Q: The target is a DUF1858 domain-containing protein from Bacillota, or possibly one domain of it: MEKVLNIHESIFDMVSRHPEVVGIMVELGFKDIAKPGMLQTAGRIMTLSKGMKLKKMNMETVRLTFQQHGFHVIE

The starting binder is a 113-residue nanobody: DVQLQASGGGSVQAGGSLRLSCVASQNVSDFVVMGWYRQVPGSQRERVALIFRDDTYYAGSVEGRFTISRDNAKNSIYLQMNNLKPEDSAVYYCRAIDENIYWGQGTQVTVSS

Structure prediction before any mutation:
Amino acid sequence: MEKVLNIHESIFDMVSRHPEVVGIMVELGFKDIAKPGMLQTAGRIMTLSKGMKLKKMNMETVRLTFQQHGFHVIE
Amino acid sequence: DVQLQASGGGSVQAGGSLRLSCVASQNVSDFVVMGWYRQVPGSQRERVALIFRDDTYYAGSVEGRFTISRDNAKNSIYLQMNNLKPEDSAVYYCRAIDENIYWGQGTQVTVSS
């Protein structure tokens, strides 16, 4: 069964269900989320959609990267 | 620069046990995620087990048979593999994540019928 990732879910909730997402986010350039305490604080209000806007990331790049790791991305 | 050194692979008959070790060049408590992946030729690396914070997570195919653990005093994580099956044969890699991603070298596990 394909794993599902919603770009509007908080990063904290996303990682709590699928901790492998941390590595994918670092690979994509979202390195701050891996800093001490960030998941428990900023990660509870930050979402992938907000992070993509802040870093001006292409949605297709994000979708393809997560698909390579077995995730189906929902916008 | 972070170095990860994996060891403990080998050959064992089905039903046997092996224990893999991964020693880090820094405190293992400094990583947000650590874990083990495995790869058979021609396939992508697949997740076997992870430690995130103080919780452990396993692939369904190994749950109940494999145990990941961490020993902060030895800067190490381990993978205890019990009741090994031929389909567990693979190269096993440890991985650690802080703001960067680090991989160890592989250690071969071969399980014969």

Where do they meet?

A: On a mostly helical surface. From the binder's CDR2, L50, F52 and Y57 surround target P19. In CDR1, V32 and V33 touch target A34 and V22, while I101 in CDR3 lies across target G23, V26 and E27. Salt bridges join framework R47 to target E20 and binder E99 to target K35. Numbering is sequential along each chain, not an antibody scheme. All structures and outcomes here are computed, not measured.

Q: How should F52S rank against the starting sequence?

A: Far below it, by prediction. The phenylalanine rests against target V15, P19 and L39. Serine is probably too small and polar to cover that hydrophobic patch, and the mutant has no reliable placement.

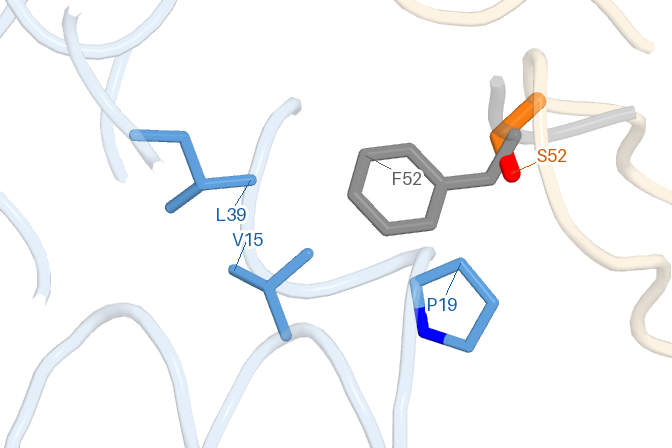
F52S beside target V15, P19 and L39, with the old side chain gray, the new one orange and target residues blue. The close-ups each come from a single predicted structure, whose polar contacts are dashed; the text goes by what most predictions agree on, which may be fewer bonds.

Q: Is F52W bad news for binding?

A: No, good news: predicted binding rises sharply. Tryptophan keeps target V15, P19 and L39 and adds F12 and S16. The wider coverage seems to outweigh two costs: binder E99 loses its salt bridge, and binder R53 comes near the similarly charged target R44. This becomes the parent sequence, on which further edits are made.

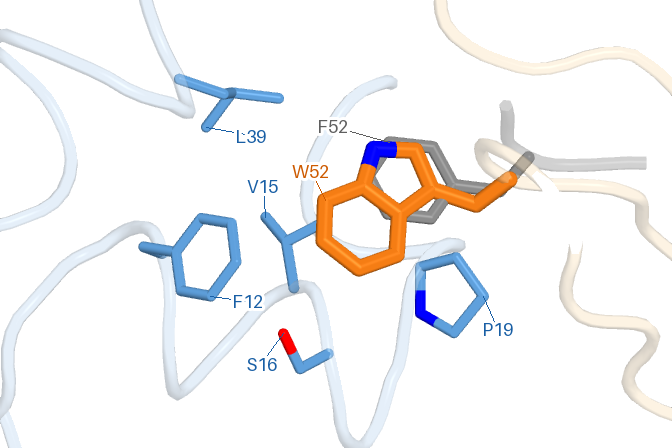
F52W with target F12, V15, S16, P19 and L39.

Q: So if I introduce N100R, does binding go down?

A: Yes, it is expected to drop. This CDR3 asparagine only grazes target V26 and K31, and arginine grazes V26 alone. A positive charge near that lysine may be unwelcome, but such faint contacts explain little.

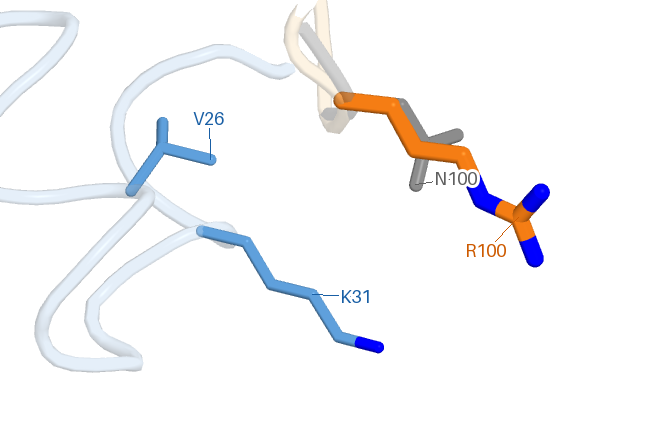
N100R near target V26 and K31.

Q: Would Y57N bind more weakly than the parent sequence, or more strongly?

A: Much more weakly, the prediction says. The tyrosine lies against target P19 and hydrogen-bonds to the backbone of target S16. With asparagine, no convincing complex forms, perhaps because it is too short to do either job.

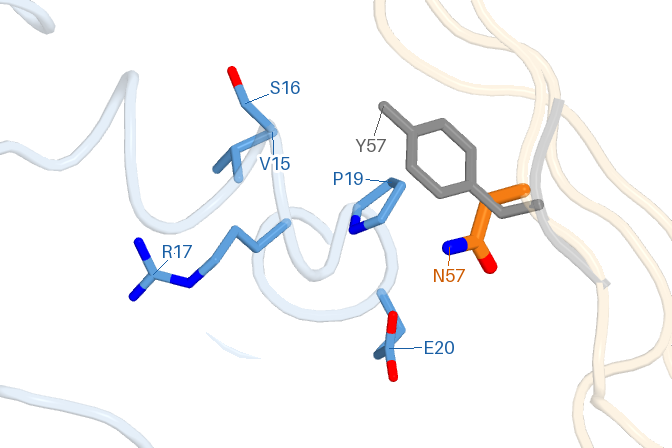
Y57N with target S16, P19 and their neighbors.

Q: Would W52L leave the nanobody binding any differently?

A: Yes, far more weakly in the model. The indole spans the target patch running from F12 to P19 and L39, whereas the leucine mutant has no settled position. Leucine is hydrophobic too, so a broad aromatic face appears to matter.

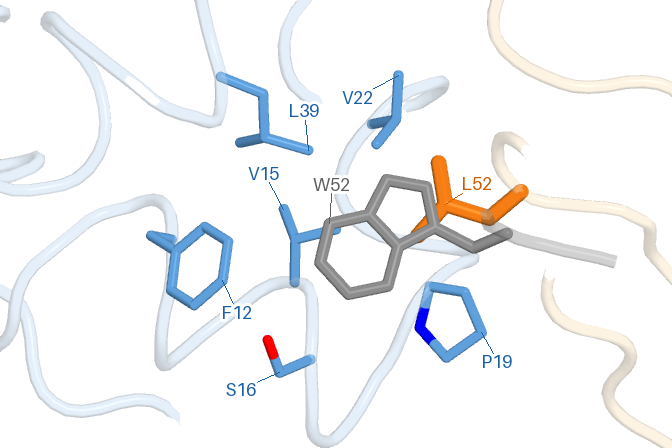
W52L among target F12, V15, P19 and L39.

Q: Does R53E represent an improvement?

A: No, a predicted regression. This CDR2 arginine leans on target F12, close to target R44. Glutamate removes the like-charge pairing and hydrogen-bonds to target Q40, but gives up the contact with the ring, which may be worth more.

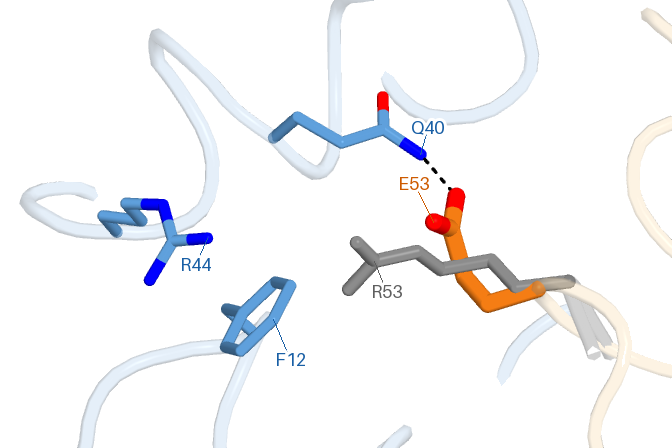
R53E beside target F12, Q40 and R44.

Q: Where should V33W/E99M/N100W rank against the parent sequence?

A: Far below it in computed binding. In the parent sequence, V33 meets target V22, E99 meets target K35, and N100 hardly participates. The mutant cannot be placed with confidence. Tryptophan might crowd position 33, though the three effects cannot be separated.

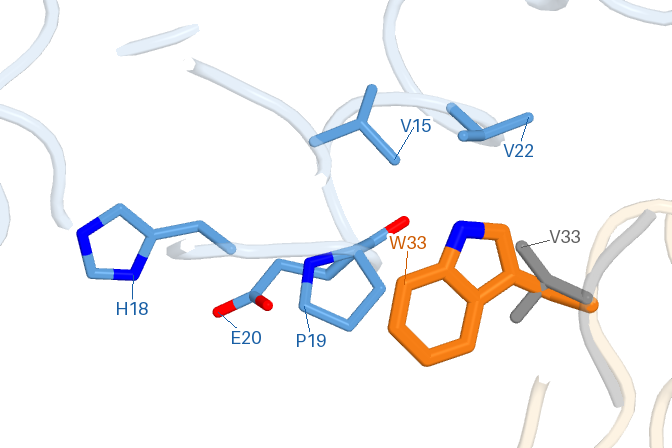
V33W laid onto the parent sequence's pose, near target P19, E20 and V22.

Q: Is V33I bad news for binding?

A: Yes, predicted binding suffers badly. Valine sits against target V22, and one extra methylene leaves the binding arrangement uncertain. That suggests a snug space with little room to grow.

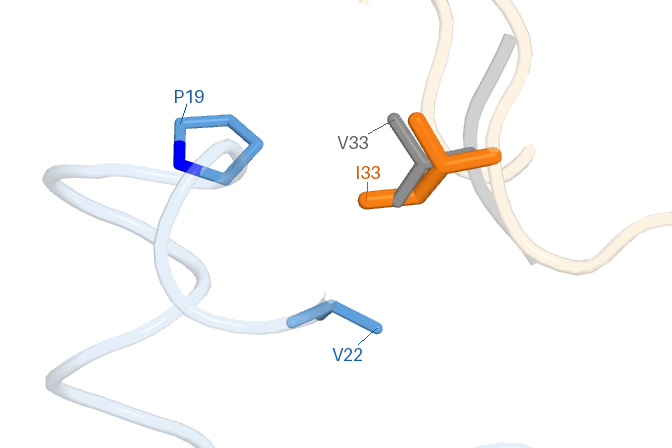
V33I next to target P19 and V22.

Q: If I introduce W52F/Y57D/I101T, does binding go down?

A: Yes, it drops steeply in the model, and the nanobody sits differently. Binder residue 52 leaves the patch around target P19 for target A42, I45 and M46. Binder D57 touches target I45, without the tyrosine's backbone hydrogen bond. T101 holds no steady contact, where isoleucine covers target G23, V26 and E27. The two polar replacements plausibly undermine the original site, but neither is isolated here.

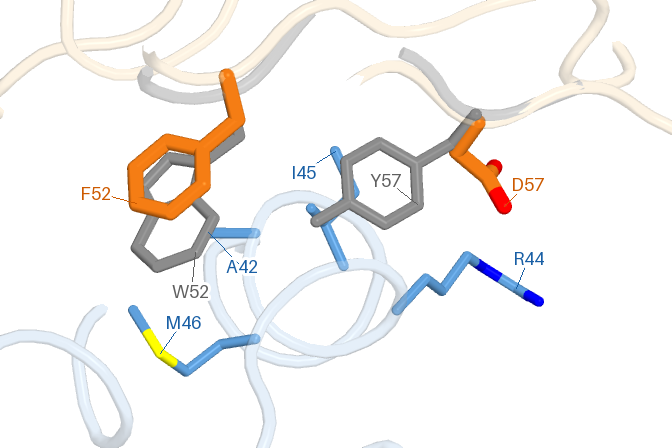
W52F/Y57D with the old binder laid onto the new pose, near target A42, I45 and M46.

Q: Would L50F bind more weakly or more strongly?

A: Much more weakly, by prediction. Leucine fits against target P19 and E20, and phenylalanine yields no dependable complex. A larger, rigid ring probably cannot fit the same space.

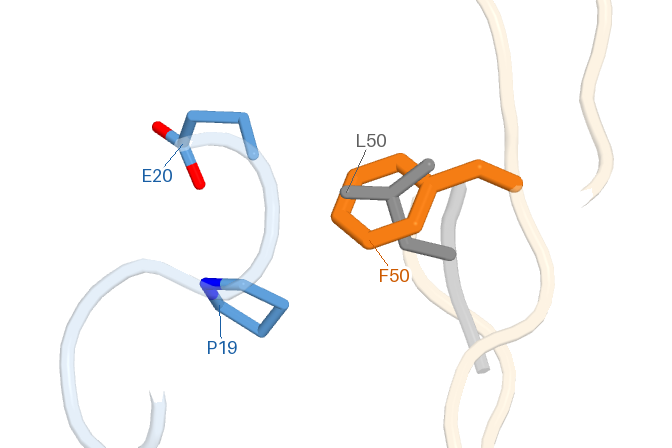
L50F against target P19 and E20.

Q: Would W52F/R53L/I97V bind any differently from the parent sequence?

A: Yes, it is predicted to bind more strongly, and it becomes the new parent sequence. F52 keeps target V15, S16, P19 and L39 but no longer reaches F12. Binder L53 touches that ring as arginine does, without bringing a positive charge near target R44. In CDR3, V97 skims target V22, G23 and V26 just as isoleucine does. Uncharged packing at 53 is a plausible explanation, but the gain belongs to the three edits together.

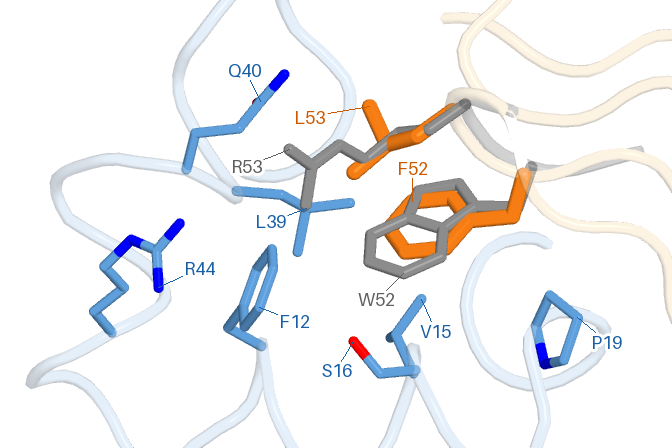
W52F/R53L with target F12, V15, P19, L39 and R44.

Q: Is L53R/R95D/D98S an improvement?

A: No, a large computed regression, with no trustworthy placement. The leucine on target F12 reverts to arginine, and CDR3 changes charge at R95, which brushes target G23, and D98, which brushes target V26 and A34. Renewed repulsion or an altered loop shape could be responsible.

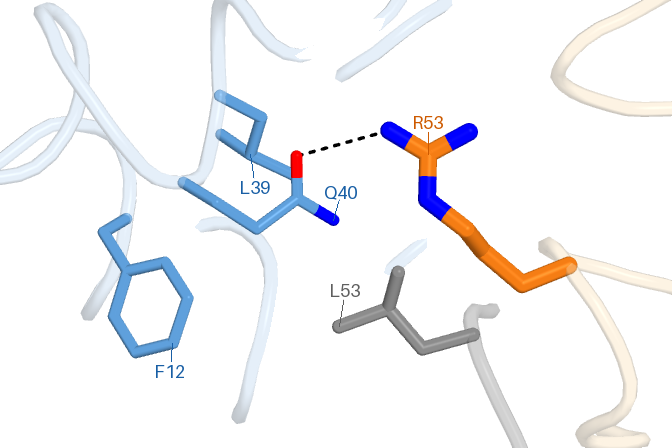
L53R near target F12, L39 and Q40.

Q: How should V33Y/L50M/V97T rank?

A: Far below the parent sequence, by prediction. Binder V33 contacts target P19 and V22, L50 contacts target P19 and E20, and V97 touches only lightly. The mutant finds no clear fit. Crowding by tyrosine would agree with V33I, although the other edits may contribute.

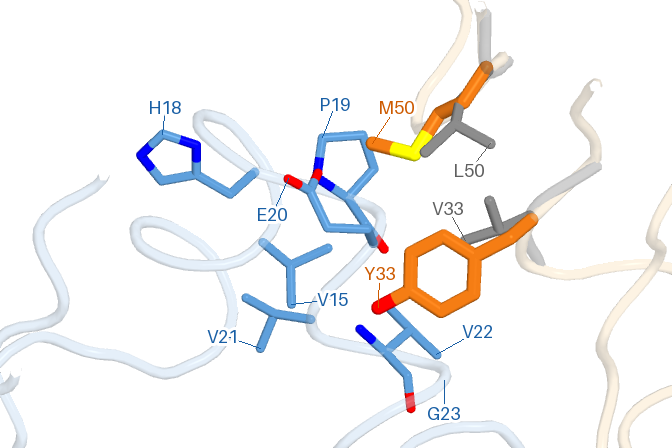
V33Y/L50M laid onto the parent sequence's pose, around target P19, E20 and V22.

Q: Is F52L/V97I/I101M bad news?

A: Yes, modelled binding suffers greatly, and the complex is unresolved. The ring on target V15, S16, P19 and L39 is gone, and flexible methionine replaces the isoleucine on target G23, V26 and E27. V97I merely restores a starting residue. The earlier W52L result makes leucine at 52 a likely contributor.

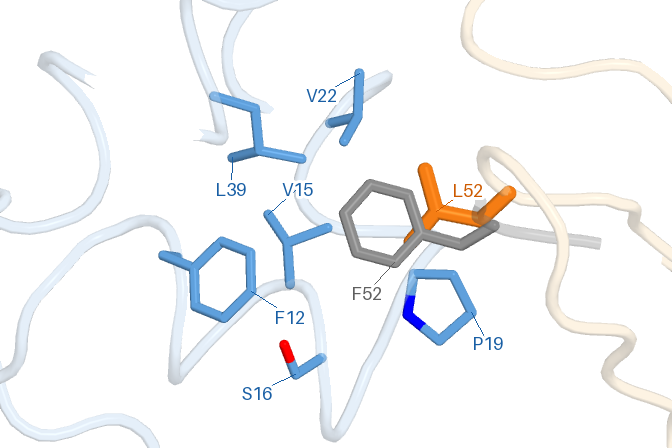
F52L among target V15, S16, P19 and L39.

Q: So if I introduce V33A, does binding go down?

A: Yes, a large drop is predicted, with no reliable orientation. Alanine presumably cannot fill the space valine occupies against target P19 and V22. Since isoleucine also fares poorly, this position seems sensitive to size in both directions.

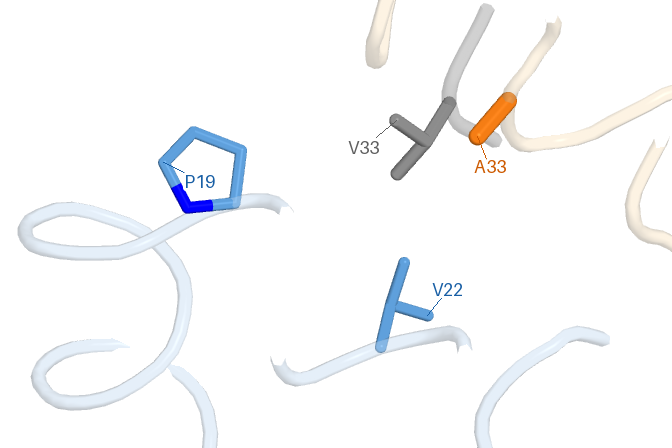
V33A beside target P19 and V22.

Q: Would D98N bind more weakly or more strongly?

A: Probably neither; the predictions are roughly equal. Asparagine grazes target V26 and A34 as aspartate does, so the charge seems dispensable. Binder L53 gains a contact with target Q40 without evident benefit, and the edit is not carried forward.

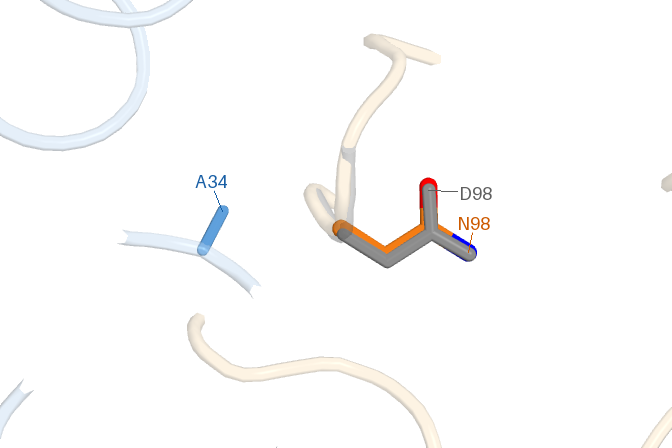
D98N near target A34.

Q: Would L53Y/R95L/I101T change binding?

A: Yes, it is expected to be far weaker. The edits put a bulkier residue by target F12, remove a charge near target G23, and shrink the side chain lying across target G23, V26 and E27. No credible complex emerges. Both mutants containing I101T fare badly, but each carries other edits.

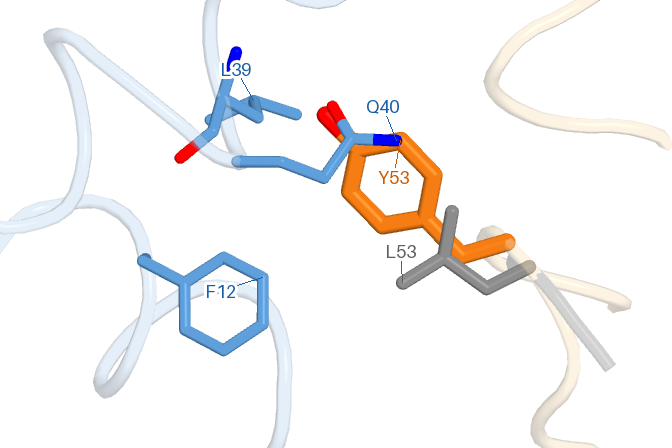
L53Y laid onto the parent sequence's pose, with target F12, L39 and Q40.

Q: Does D98L represent an improvement?

A: No, a severe regression in the model, leaving the nanobody's position uncertain. The aspartate's slight contacts with target V26 and A34 do not explain it. Given that asparagine is tolerated, the loop may need a polar residue of that shape.

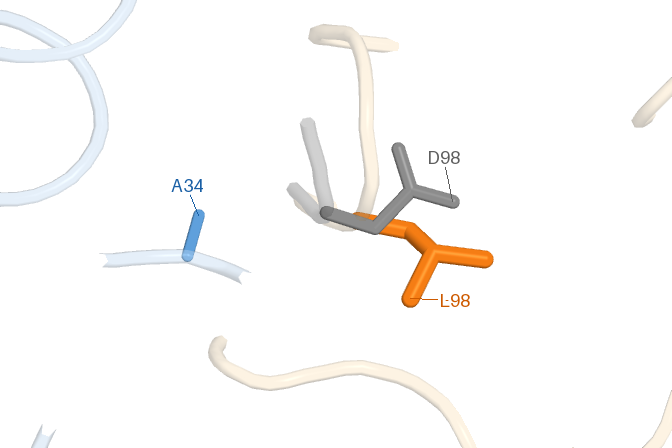
D98L laid onto the parent sequence's pose, beside target A34.

Q: How should E99D rank against the parent sequence?

A: Far below it in predicted binding. Glutamate lies along target K31 and K35. Aspartate keeps the charge but is one methylene shorter, and gives no well-defined complex, so reach may matter as well as charge.

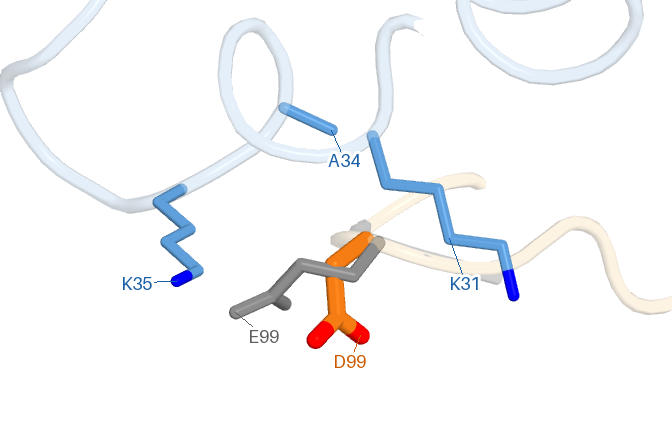
E99D with target K31, A34 and K35.

Q: Which design comes out best overall?

A: The one carrying R53L/I97V relative to the start, with position 52 back at phenylalanine. It is predicted to bind far better than the starting nanobody, with moderate confidence in its interface. Its sequence is: DVQLQASGGGSVQAGGSLRLSCVASQNVSDFVVMGWYRQVPGSQRERVALIFLDDTYYAGSVEGRFTISRDNAKNSIYLQMNNLKPEDSAVYYCRAVDENIYWGQGTQVTVSS

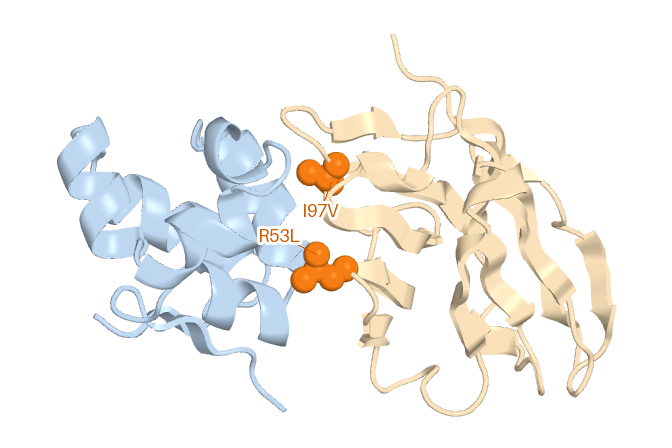
The whole final complex, target pale blue and binder pale orange, with side chains that differ from the start as orange spheres.

Q: What does this target want from a binder?

A: The predictions favor close, mostly hydrophobic packing around target P19. In the binder, that means an aromatic ring at 52, phenylalanine or tryptophan, with valine at 33, leucine at 50, and tyrosine at 57 reaching the backbone of target S16. Leucine at 53 appears to suit target F12, though its support comes from a combined edit.

Around that core, the best model keeps binder R47 paired with target E20, binder E99 along target K31 and K35, and binder I101 across target G23, V26 and E27. Binder position 98 accepts aspartate or asparagine.

The predictions argue against losing the ring at 52 or 57, resizing 33, putting phenylalanine at 50, or shortening 99. They also disfavor glutamate at 53, leucine at 98 and arginine at 100. Even conservative edits can be costly here, so the favored side chains match the surface in shape and length as well as chemistry.